# Fitting a minibinder to type III pantothenate kinase

Let's begin on the surface of our target, a type III pantothenate kinase from Aquificaceae. The binder covers an exposed stretch of beta strand, an acidic loop beside it, and a patch where hydrophobic loop residues lie among positively charged side chains.

Here is the target: MRFLTVDVGNSSVDIALWEGKKVKDFLKLSHEEFLKEEFPKLKALGISVKQSFSEKVRGKIPKIKFLKKENFPIQVDYKTPETLGTDRVALAYSAKKFYGKNVVVISAGTALVIDLVLEGKFKGGFITLGLGKKLKILSDLAEGIPEFFPEEVEIFLGRSTRECVLGGAYRESTEFIKSTLKLWRKVFKRKFKVVITGGEGKYFSKFGIYDPLLVHRGMRNLLYLYHRI

And here is our starting minibinder, 82 residues long: MLERLEKRRKRYFNDEKFRSYVEETVKELKKNGNFGDIDFNFDGEYENEEEAEFFSQLISILLKKFDVDPGELRILLLEYLS

This is the structural model for those sequences.
């Protein structure tokens, strides 16, 4: 049986085509590209962090049903669960499902997010700027700094504008991850599996298992909910 | 969507550099990464953690050589190595 999983993000729409448990195709499209694309008329499950675009998605994929936070079988231990993004819950569920009840989820995209699943519960984490956004914002705010694009620049001292900007942005991101992993290992007295996802996850794959389809694999596992929601 | 997939398949599977890089990377990972006899027969789910680690490293290495979306690369690798 063929169906789609759809992740409506702030910058892109990601679509996976499934046949049974087998992923057959995956596309990452800008919102503009998505509107120009043609899709098979299939059942679909989706998540969206951009509600204003969700109706346009329904126009292109009419059998889509969007999962809500409560549809994900993961307990949330968080001070403000009502404000928690569905994407963070979906990723935490997916990481728990495939990698265990004690797992750190690193989602690298527009934002760089590091979240903790402890004893099967979402506990929270940290959100900062993604690597591309750090570079873009810096060039917008600082006259004389050109726009650079993400690179793994591991140097101990920048000696050109390029090295200073790229090395600083990368170092800021990797030291954020390293220090957070060390902190949580110390505080919670255990070792966590680390799962990395997102389009910028390739820059941080040294920290754990890079699973670029993580959220889509999680949504696939919830296909039995299609007729209940 | 299906037309885009077919064009992508032709682009990469007809590219000798793509095929060569994949084959060399698999060989290197089996030699240096201690990934014995990995069976490429999985159906979009990892059967065990060793398979997940293998594909994670394979994708990460190849993304340093190819400018392609990580999710799209995963599909290409599943299809090519099956």
């Amino acid at each position: 049986m063929r169906f789609l999983t759809v992740d409506v993000g702030n910058s892109s729409v990601d679509i996976a085509l499934w046949e049974g448990k087998k992923v057959k195709d995956f596309l990452k499209l800008s919102h503009e590209e998505f509107l120009k694309e043609e899709f098979p008329k299939l059942k679909a499950l989706g998540i969206s962090v951009k509600q204003s675009f969700s109706e346009k998605v329904r126009g292109k994929i009419p059998k889509i049903k969007f999962l809500k936070k409560e549809n994900f079988p993961i307990q949330v231990d968080y001070k403000t669960p009502e404000t928690l993004g569905t994407d963070r819950v979906a990723l935490a569920y997916s990481a728990k499902k495939f990698y265990g009840k004690n797992v750190v989820v690193i989602s690298a995209g527009t934002a760089l997010v590091i979240d903790l699943v402890l004893e099967g519960k979402f506990k929270g984490g940290f959100i900062t700027l993604g690597l591309g956004k750090k570079l873009k914002i810096l060039s917008d705010l600082a006259e004389g700094i050109p726009e650079f694009f993400p690179e793994e620049v591991e140097i101990f001292l920048g000696r050109s504008t390029r090295e200073c900007v790229l090395g600083g942005a990368y170092r800021e991101s990797t030291e954020f991850i390293k220090s957070t992993l060390k902190l949580w290992r110390k505080v919670f007295k255990r070792k966590f599996k680390v799962v990395i996802t997102g389009g910028e996850g390739k820059y941080f794959s040294k920290f754990g298992i890079y699973d670029p389809l993580l959220v889509h694999r999680g949504m696939r596992n919830l296909l039995y909910l299609y007729h209940r929601i | 969507m299906l037309e885009r997939l077919e064009k992508r398949r032709k682009r990469y599977f007809n590219d000798e550099k793509f095929r060569s890089y994949v084959e060399e990377t698999v060989k290197e990972l089996k030699k240096n990464g201690n990934f014995g006899d990995i069976d490429f027969n999985f159906d979009g789910e990892y059967e065990n953690e060793e398979e997940a680690e293998f594909f994670s490293q394979l994708i990460s290495i190849l993304l340093k050589k190819f400018d392609v979306d990580p999710g799209e690369l995963r599909i290409l690798l599943l299809e090519y190595l099956s």

The binder's first and fourth helices meet the target strand around Asp25 and Phe26. Its third helix rests on the target's Ile209, Tyr210 and Pro212, and the preceding loop passes the target's Arg217.

Every structure and outcome I describe is computed, and no affinity has been measured. Each round mutates the binder and compares it with the best version so far, our working design.

## The strand and the central loop

Round one is Arg8Ile. In helix 1, Arg8 forms a salt bridge with target Asp25 and a hydrogen bond to the backbone of Phe26. The predicted affinity points down. Isoleucine can make neither interaction and finds no steady partner, while binder Arg4 loses its bridge to target Glu37. Those polar links probably help seat the helix in this design.

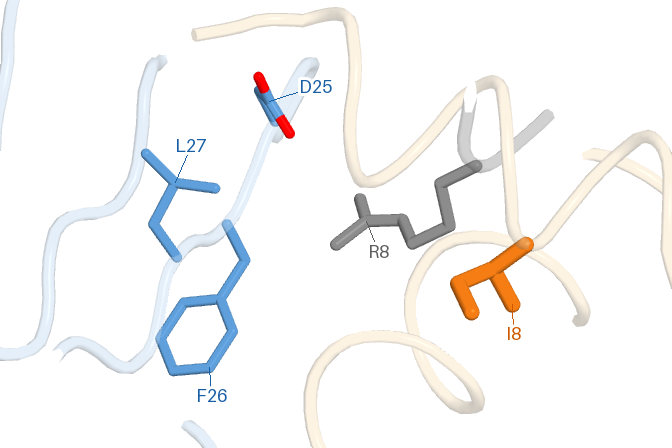
Arg8Ile near target Asp25, Phe26 and Leu27, with the old side chain gray, the new one orange and target residues blue. Each close-up shows one of several predicted models, with close polar atoms joined by dashes; only those that persist from model to model count as bonds in the text.

Round two combines Arg4Ala, Leu63Gln and Ile75Asn. On the target, Arg4 touches Leu27 and Leu29 and pairs with Glu37, Leu63 leans on Lys202, and Ile75 covers Val23, Asp25 and Phe26. Against the working design, predicted affinity decreases sharply. No reliable binding arrangement emerges. Stripping packing from three helices at once may be too much, but we can't single out a mutation.

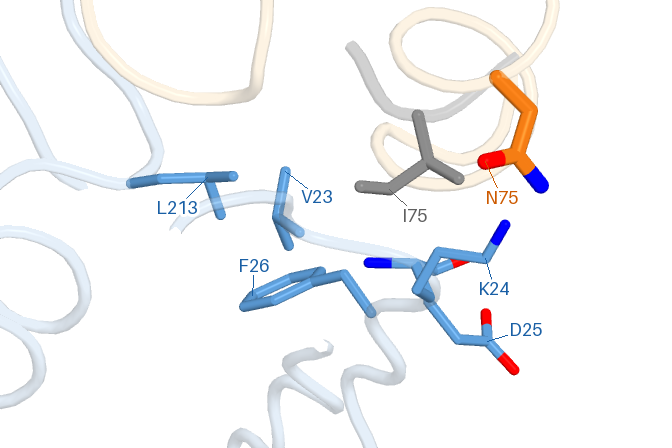
Ile75Asn, with the variant overlaid on the earlier design's pose, near target Val23, Asp25 and Phe26.

Round three brings Glu45Arg, Tyr46Arg and Asp69Glu, all in loops. Glu45 pairs with target Arg217, Tyr46 lies against that same arginine, and Asp69 touches target Lys28. Here is the call: predicted binding is down. Arg45 only grazes Arg217, and Arg46 brushes target Phe98 and Tyr99. Glu69 adds contact with Phe26, while binder Glu72 loses its hydrogen bond to the Lys28 backbone. Extra positive charge beside Arg217 is a plausible cost.

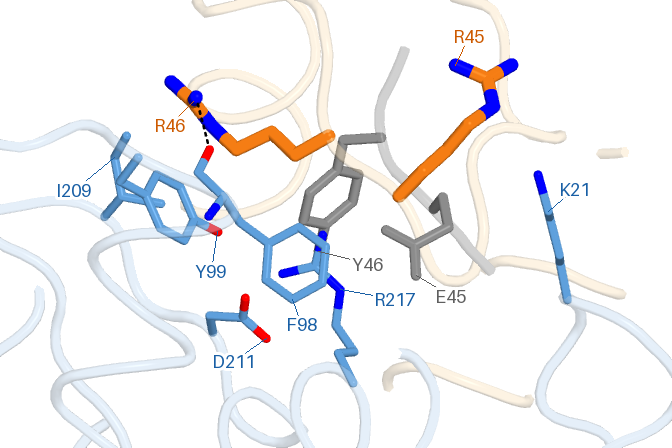
Tyr46Arg and Glu45Arg near target Phe98, Tyr99 and Arg217.

Round four pairs Leu2Tyr with Tyr46Asn. Leu2, early in helix 1, has no steady partner, and Tyr46 rests on target Arg217. The affinity prediction goes up. Tyr2 now lies against target Pro40, a good surface for an aromatic ring. Asn46 has no lasting contact and Glu45 loses its salt bridge, but the binder's Gly44 backbone now hydrogen-bonds to Arg217. The ring or the rearranged loop could be responsible, and we carry both mutations forward.

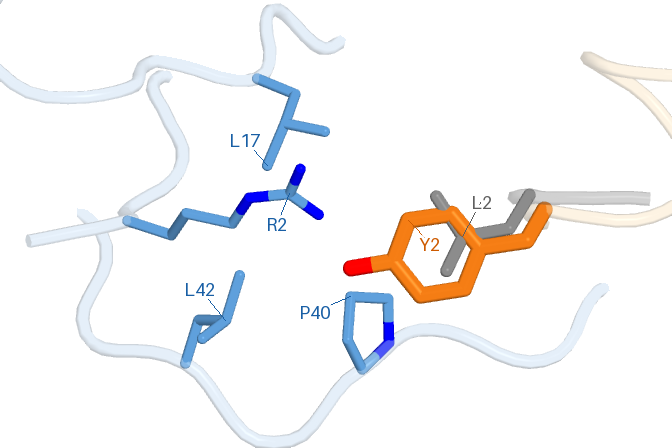
Leu2Tyr near target Arg2, Leu17, Pro40 and Leu42.

## Helices 3 and 4

Round five is Glu72Lys. In helix 4, Glu72 lies over target Phe26 and Leu27 and hydrogen-bonds to the Lys28 backbone. Relative to the working design, modelled affinity falls steeply. Lysine does make a salt bridge, with target Asp25, but the old contacts go. Binder Tyr2 also leaves Pro40, and Arg4 leaves Leu27 and Leu29. My inference is that lysine crowds an aspartate that helix 1 already uses, unsettling that helix.

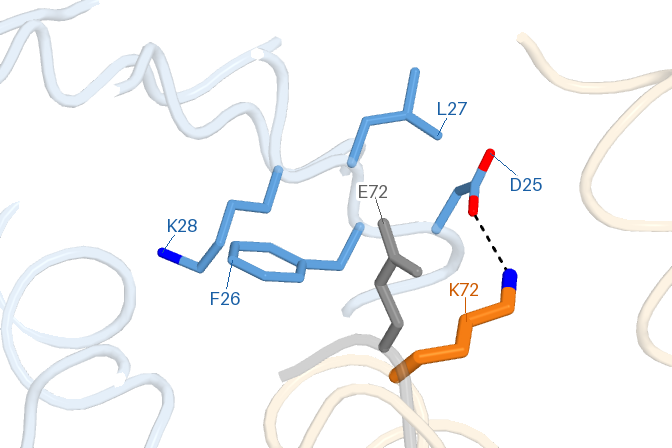
Glu72Lys near target Asp25, Phe26, Leu27 and Lys28.

Round six combines Glu49Asn and Ile75Val. Glu49, in helix 3, pairs with target Lys193, and Ile75 covers Val23, Asp25 and Phe26 on the strand. The call this time is that predicted binding is flat. Asparagine keeps Lys193 through a hydrogen bond, and valine, one carbon smaller, covers the same strand residues. Each seems an adequate substitute, and the working design stays put.

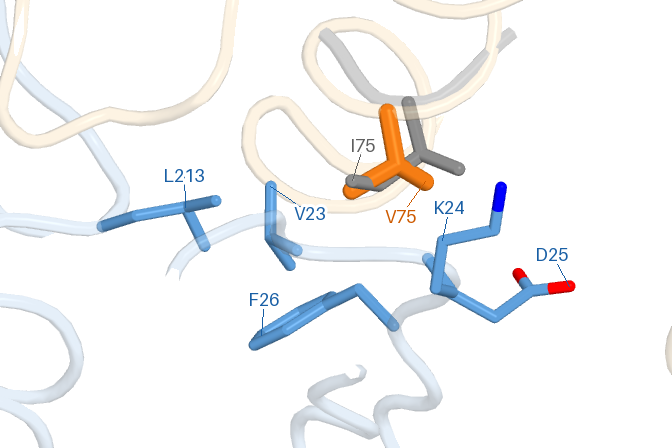
Ile75Val near target Val23, Asp25 and Phe26.

Round seven is Arg74Tyr. This helix 4 arginine rests on target Pro212 and Leu213, and in the starting design it sits close to the like charge of Arg217. Computed affinity moves up. Tyrosine keeps both hydrophobic partners, and binder Ile75 gains contact with target Lys24. An uncharged ring probably suits this greasy spot with a positive neighbour better than arginine does. Tyr74 joins the working design.

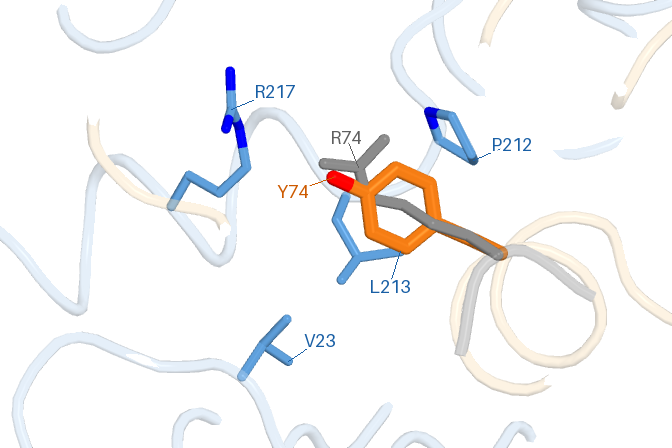
Arg74Tyr near target Pro212, Leu213 and Arg217.

Round eight is Ala52Leu, in helix 3, where alanine touches target Ile209. Taking the working design as reference, predicted affinity is maintained. Leucine reaches target Tyr99 instead. That looks like an even trade of hydrophobic partners, and we keep alanine.

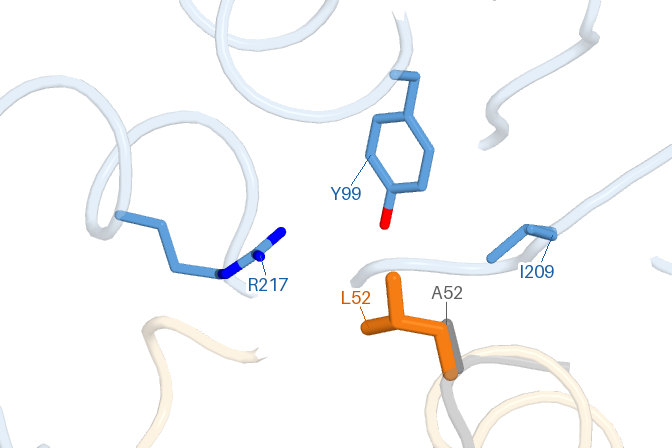
Ala52Leu near target Tyr99 and Ile209.

## Helix 1 and its neighbours

Round nine joins Arg4Val and Glu72Arg. Arg4 touches target Leu27 and Leu29 and pairs with Glu37, while Glu72 contacts Phe26 and the Lys28 backbone. Our call is that predicted binding is far down. Val4 hardly reaches Glu37. Arg72 pairs with target Asp25, and binder Arg8 loses its links to both Asp25 and Phe26. This echoes the lysine at 72 and suggests competition for the aspartate, although losing Arg4 may contribute too.

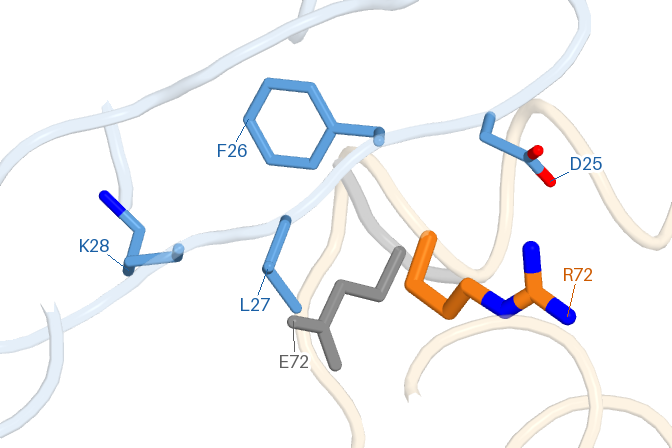
Glu72Arg near target Asp25, Phe26, Leu27 and Lys28.

Round ten is Tyr2Asn with Arg8Gly. Tyr2 now touches the target's Pro40 and hydrogen-bonds to its Arg2, and Arg8 holds Asp25 and the Phe26 backbone. The affinity prediction drops a long way. Asn2 merely skims Asp25, Gly8 has no steady contact, and binder Arg4 and Arg9 lose their bridges to Glu37 and Asp25, respectively. Helix 1 gives up two side-chain anchors, and flexible glycine may also weaken the helix itself.

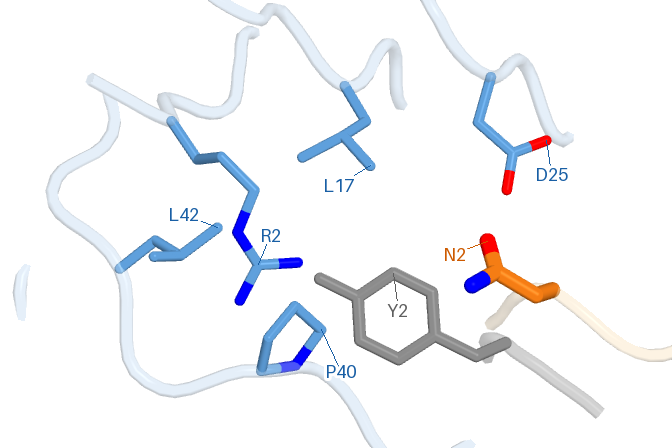
Tyr2Asn near target Arg2, Asp25 and Pro40.

Round eleven makes Arg9Gln, Glu47Leu and Asp69Gln. Arg9 pairs with target Asp25, Glu47 grazes Arg217, and Asp69 touches Lys28. Compared with the working design, expected affinity decreases. Gln9 only brushes target Lys24, Leu47 remains marginal, and Gln69 spreads onto Phe26. Binder Met1 also loses its backbone hydrogen bonds to target Glu37 and Glu38. A looser helix 1 is a likely reason, though we can't separate the mutations.

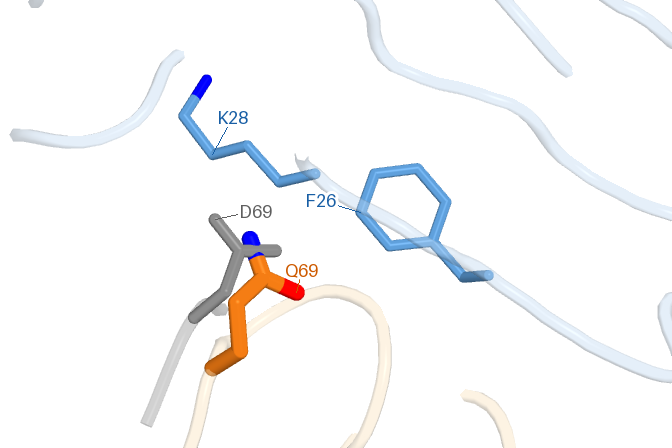
Asp69Gln near target Phe26 and Lys28.

## The Tyr210 patch, the central loop and the strand

Round twelve combines Arg8Gln, Glu47Gly and Ser56Asp. Arg8 holds target Asp25 and Phe26, and Glu47 skims Arg217. Ser56, in helix 3, nestles against target Ile209 and Tyr210 and hydrogen-bonds to the Tyr210 backbone. Here the call is that predicted binding is sharply down. The model settles on no trustworthy pose. A larger, charged aspartate may fit serine's snug site poorly, but the other mutations could share the blame.

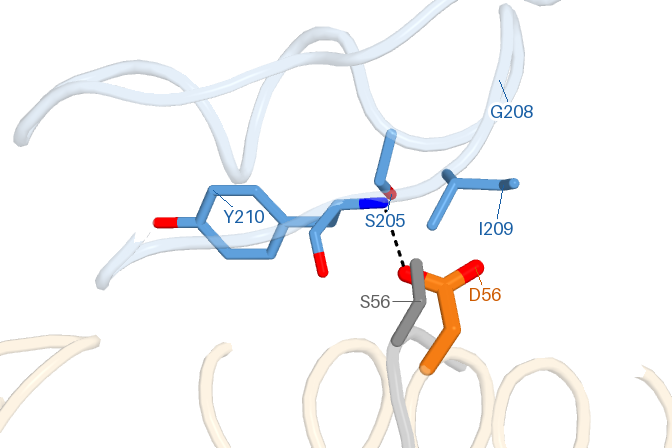
Ser56Asp near target Ser205, Ile209 and Tyr210.

Round thirteen brings Gly44Ala, Glu72Thr and Ile75Val. Gly44 bonds to target Arg217 through its backbone, Glu72 contacts Phe26 and the Lys28 backbone, and Ile75 spans Val23 through Phe26. Modelled affinity points up. Ala44 keeps its bond to Arg217, packs against target Trp18 and Arg220, and adds backbone hydrogen bonds with Lys21 and Asn221. Thr72 only grazes Phe26, and Val75 retains Val23, Asp25 and Phe26. Alanine restricts a loop more than glycine does, so a better-seated loop is an attractive explanation, but no variant isolates it. All three mutations go forward.

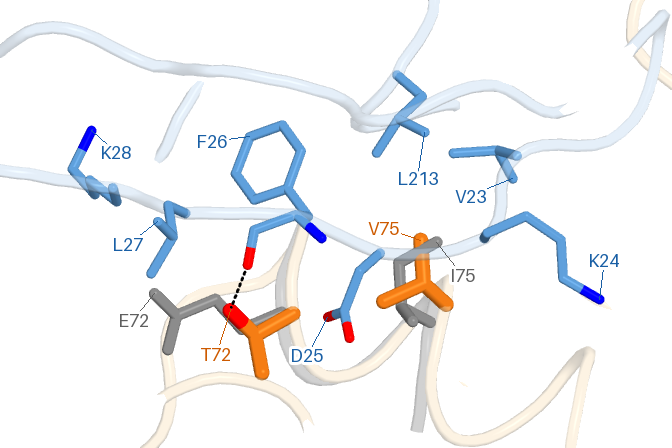
Ile75Val and Glu72Thr along the target strand from Val23 to Lys28.

Round fourteen pairs Ser20Lys with Leu63Gly. Ser20, in helix 2, has no steady target contact, while Leu63 rests on target Lys202 and Tyr210. With the working design as our baseline, predicted affinity holds about level. Lys20 finds no partner either. Gly63 hydrogen-bonds to Lys202 through its backbone, and binder Lys64 now touches that lysine, perhaps offsetting the lost packing. We keep neither mutation.

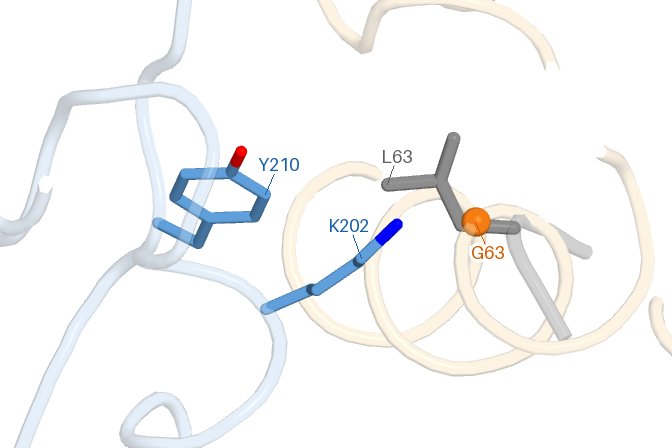
Leu63Gly near target Lys202 and Tyr210.

Round fifteen is Arg8Ile with Asp69Ser. Arg8 still holds target Asp25 and the Phe26 backbone, and Asp69 touches Lys28. The call is that predicted binding is roughly flat. Ile8 just brushes target Leu27, and Ser69 keeps Lys28. Notice that Arg8Ile carried a cost in round one, whereas this time binder Arg4 keeps its bridge to Glu37. Intervening mutations or Ser69 may cushion the loss, but the contacts don't settle which. The working design is unchanged.

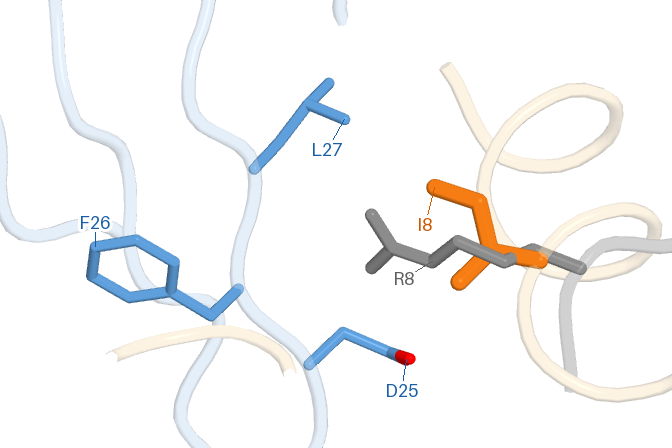
Arg8Ile near target Asp25, Phe26 and Leu27.

## The whole interface

Our best design comes from round thirteen and carries Leu2Tyr, Gly44Ala, Tyr46Asn, Glu72Thr, Arg74Tyr and Ile75Val. Its interface is confidently modelled, and it is predicted to bind far better than the start.

Here is its sequence: MYERLEKRRKRYFNDEKFRSYVEETVKELKKNGNFGDIDFNFDAENENEEEAEFFSQLISILLKKFDVDPGTLYVLLLEYLS

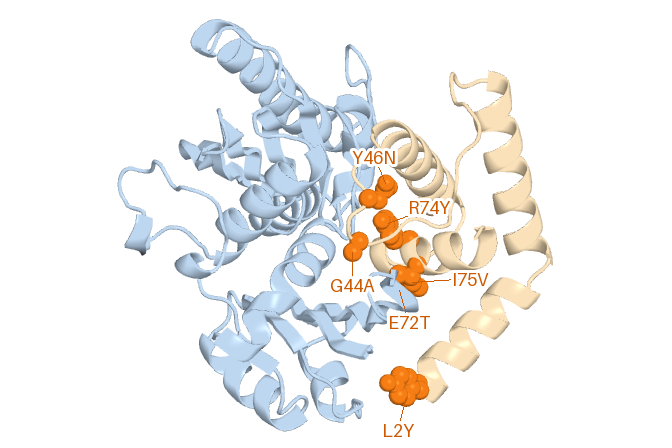
The final complex, with the target pale blue, the binder pale orange and side chains that differ from the start as orange spheres.

So what does this target want? Along the strand and acidic loop, the predictions favor binder arginines at 4, 8 and 9, facing target Glu37 and Asp25, although Arg8 can be spared in at least one setting. They favor an aromatic ring at 2, against target Pro40, and valine or isoleucine at 75, over Val23 and Phe26.

Across the interface, they favor uncharged tyrosine at 74, on target Pro212 and Leu213. The best design also keeps little Ser56 against Tyr210, with Ile59 and Pro70 packing nearby, and has alanine at 44, where the loop backbone bonds to target Lys21, Arg217 and Asn221. Binder positions 49, 52 and 63 appear more forgiving.

The predictions argue most clearly against a long positive side chain at 72. More tentatively, since these changes came in groups, avoid arginines at 45 and 46, aspartate at 56, asparagine at 75 and longer side chains at 69. And before adding a salt bridge to the target's Asp25, check which binder residues already depend on it.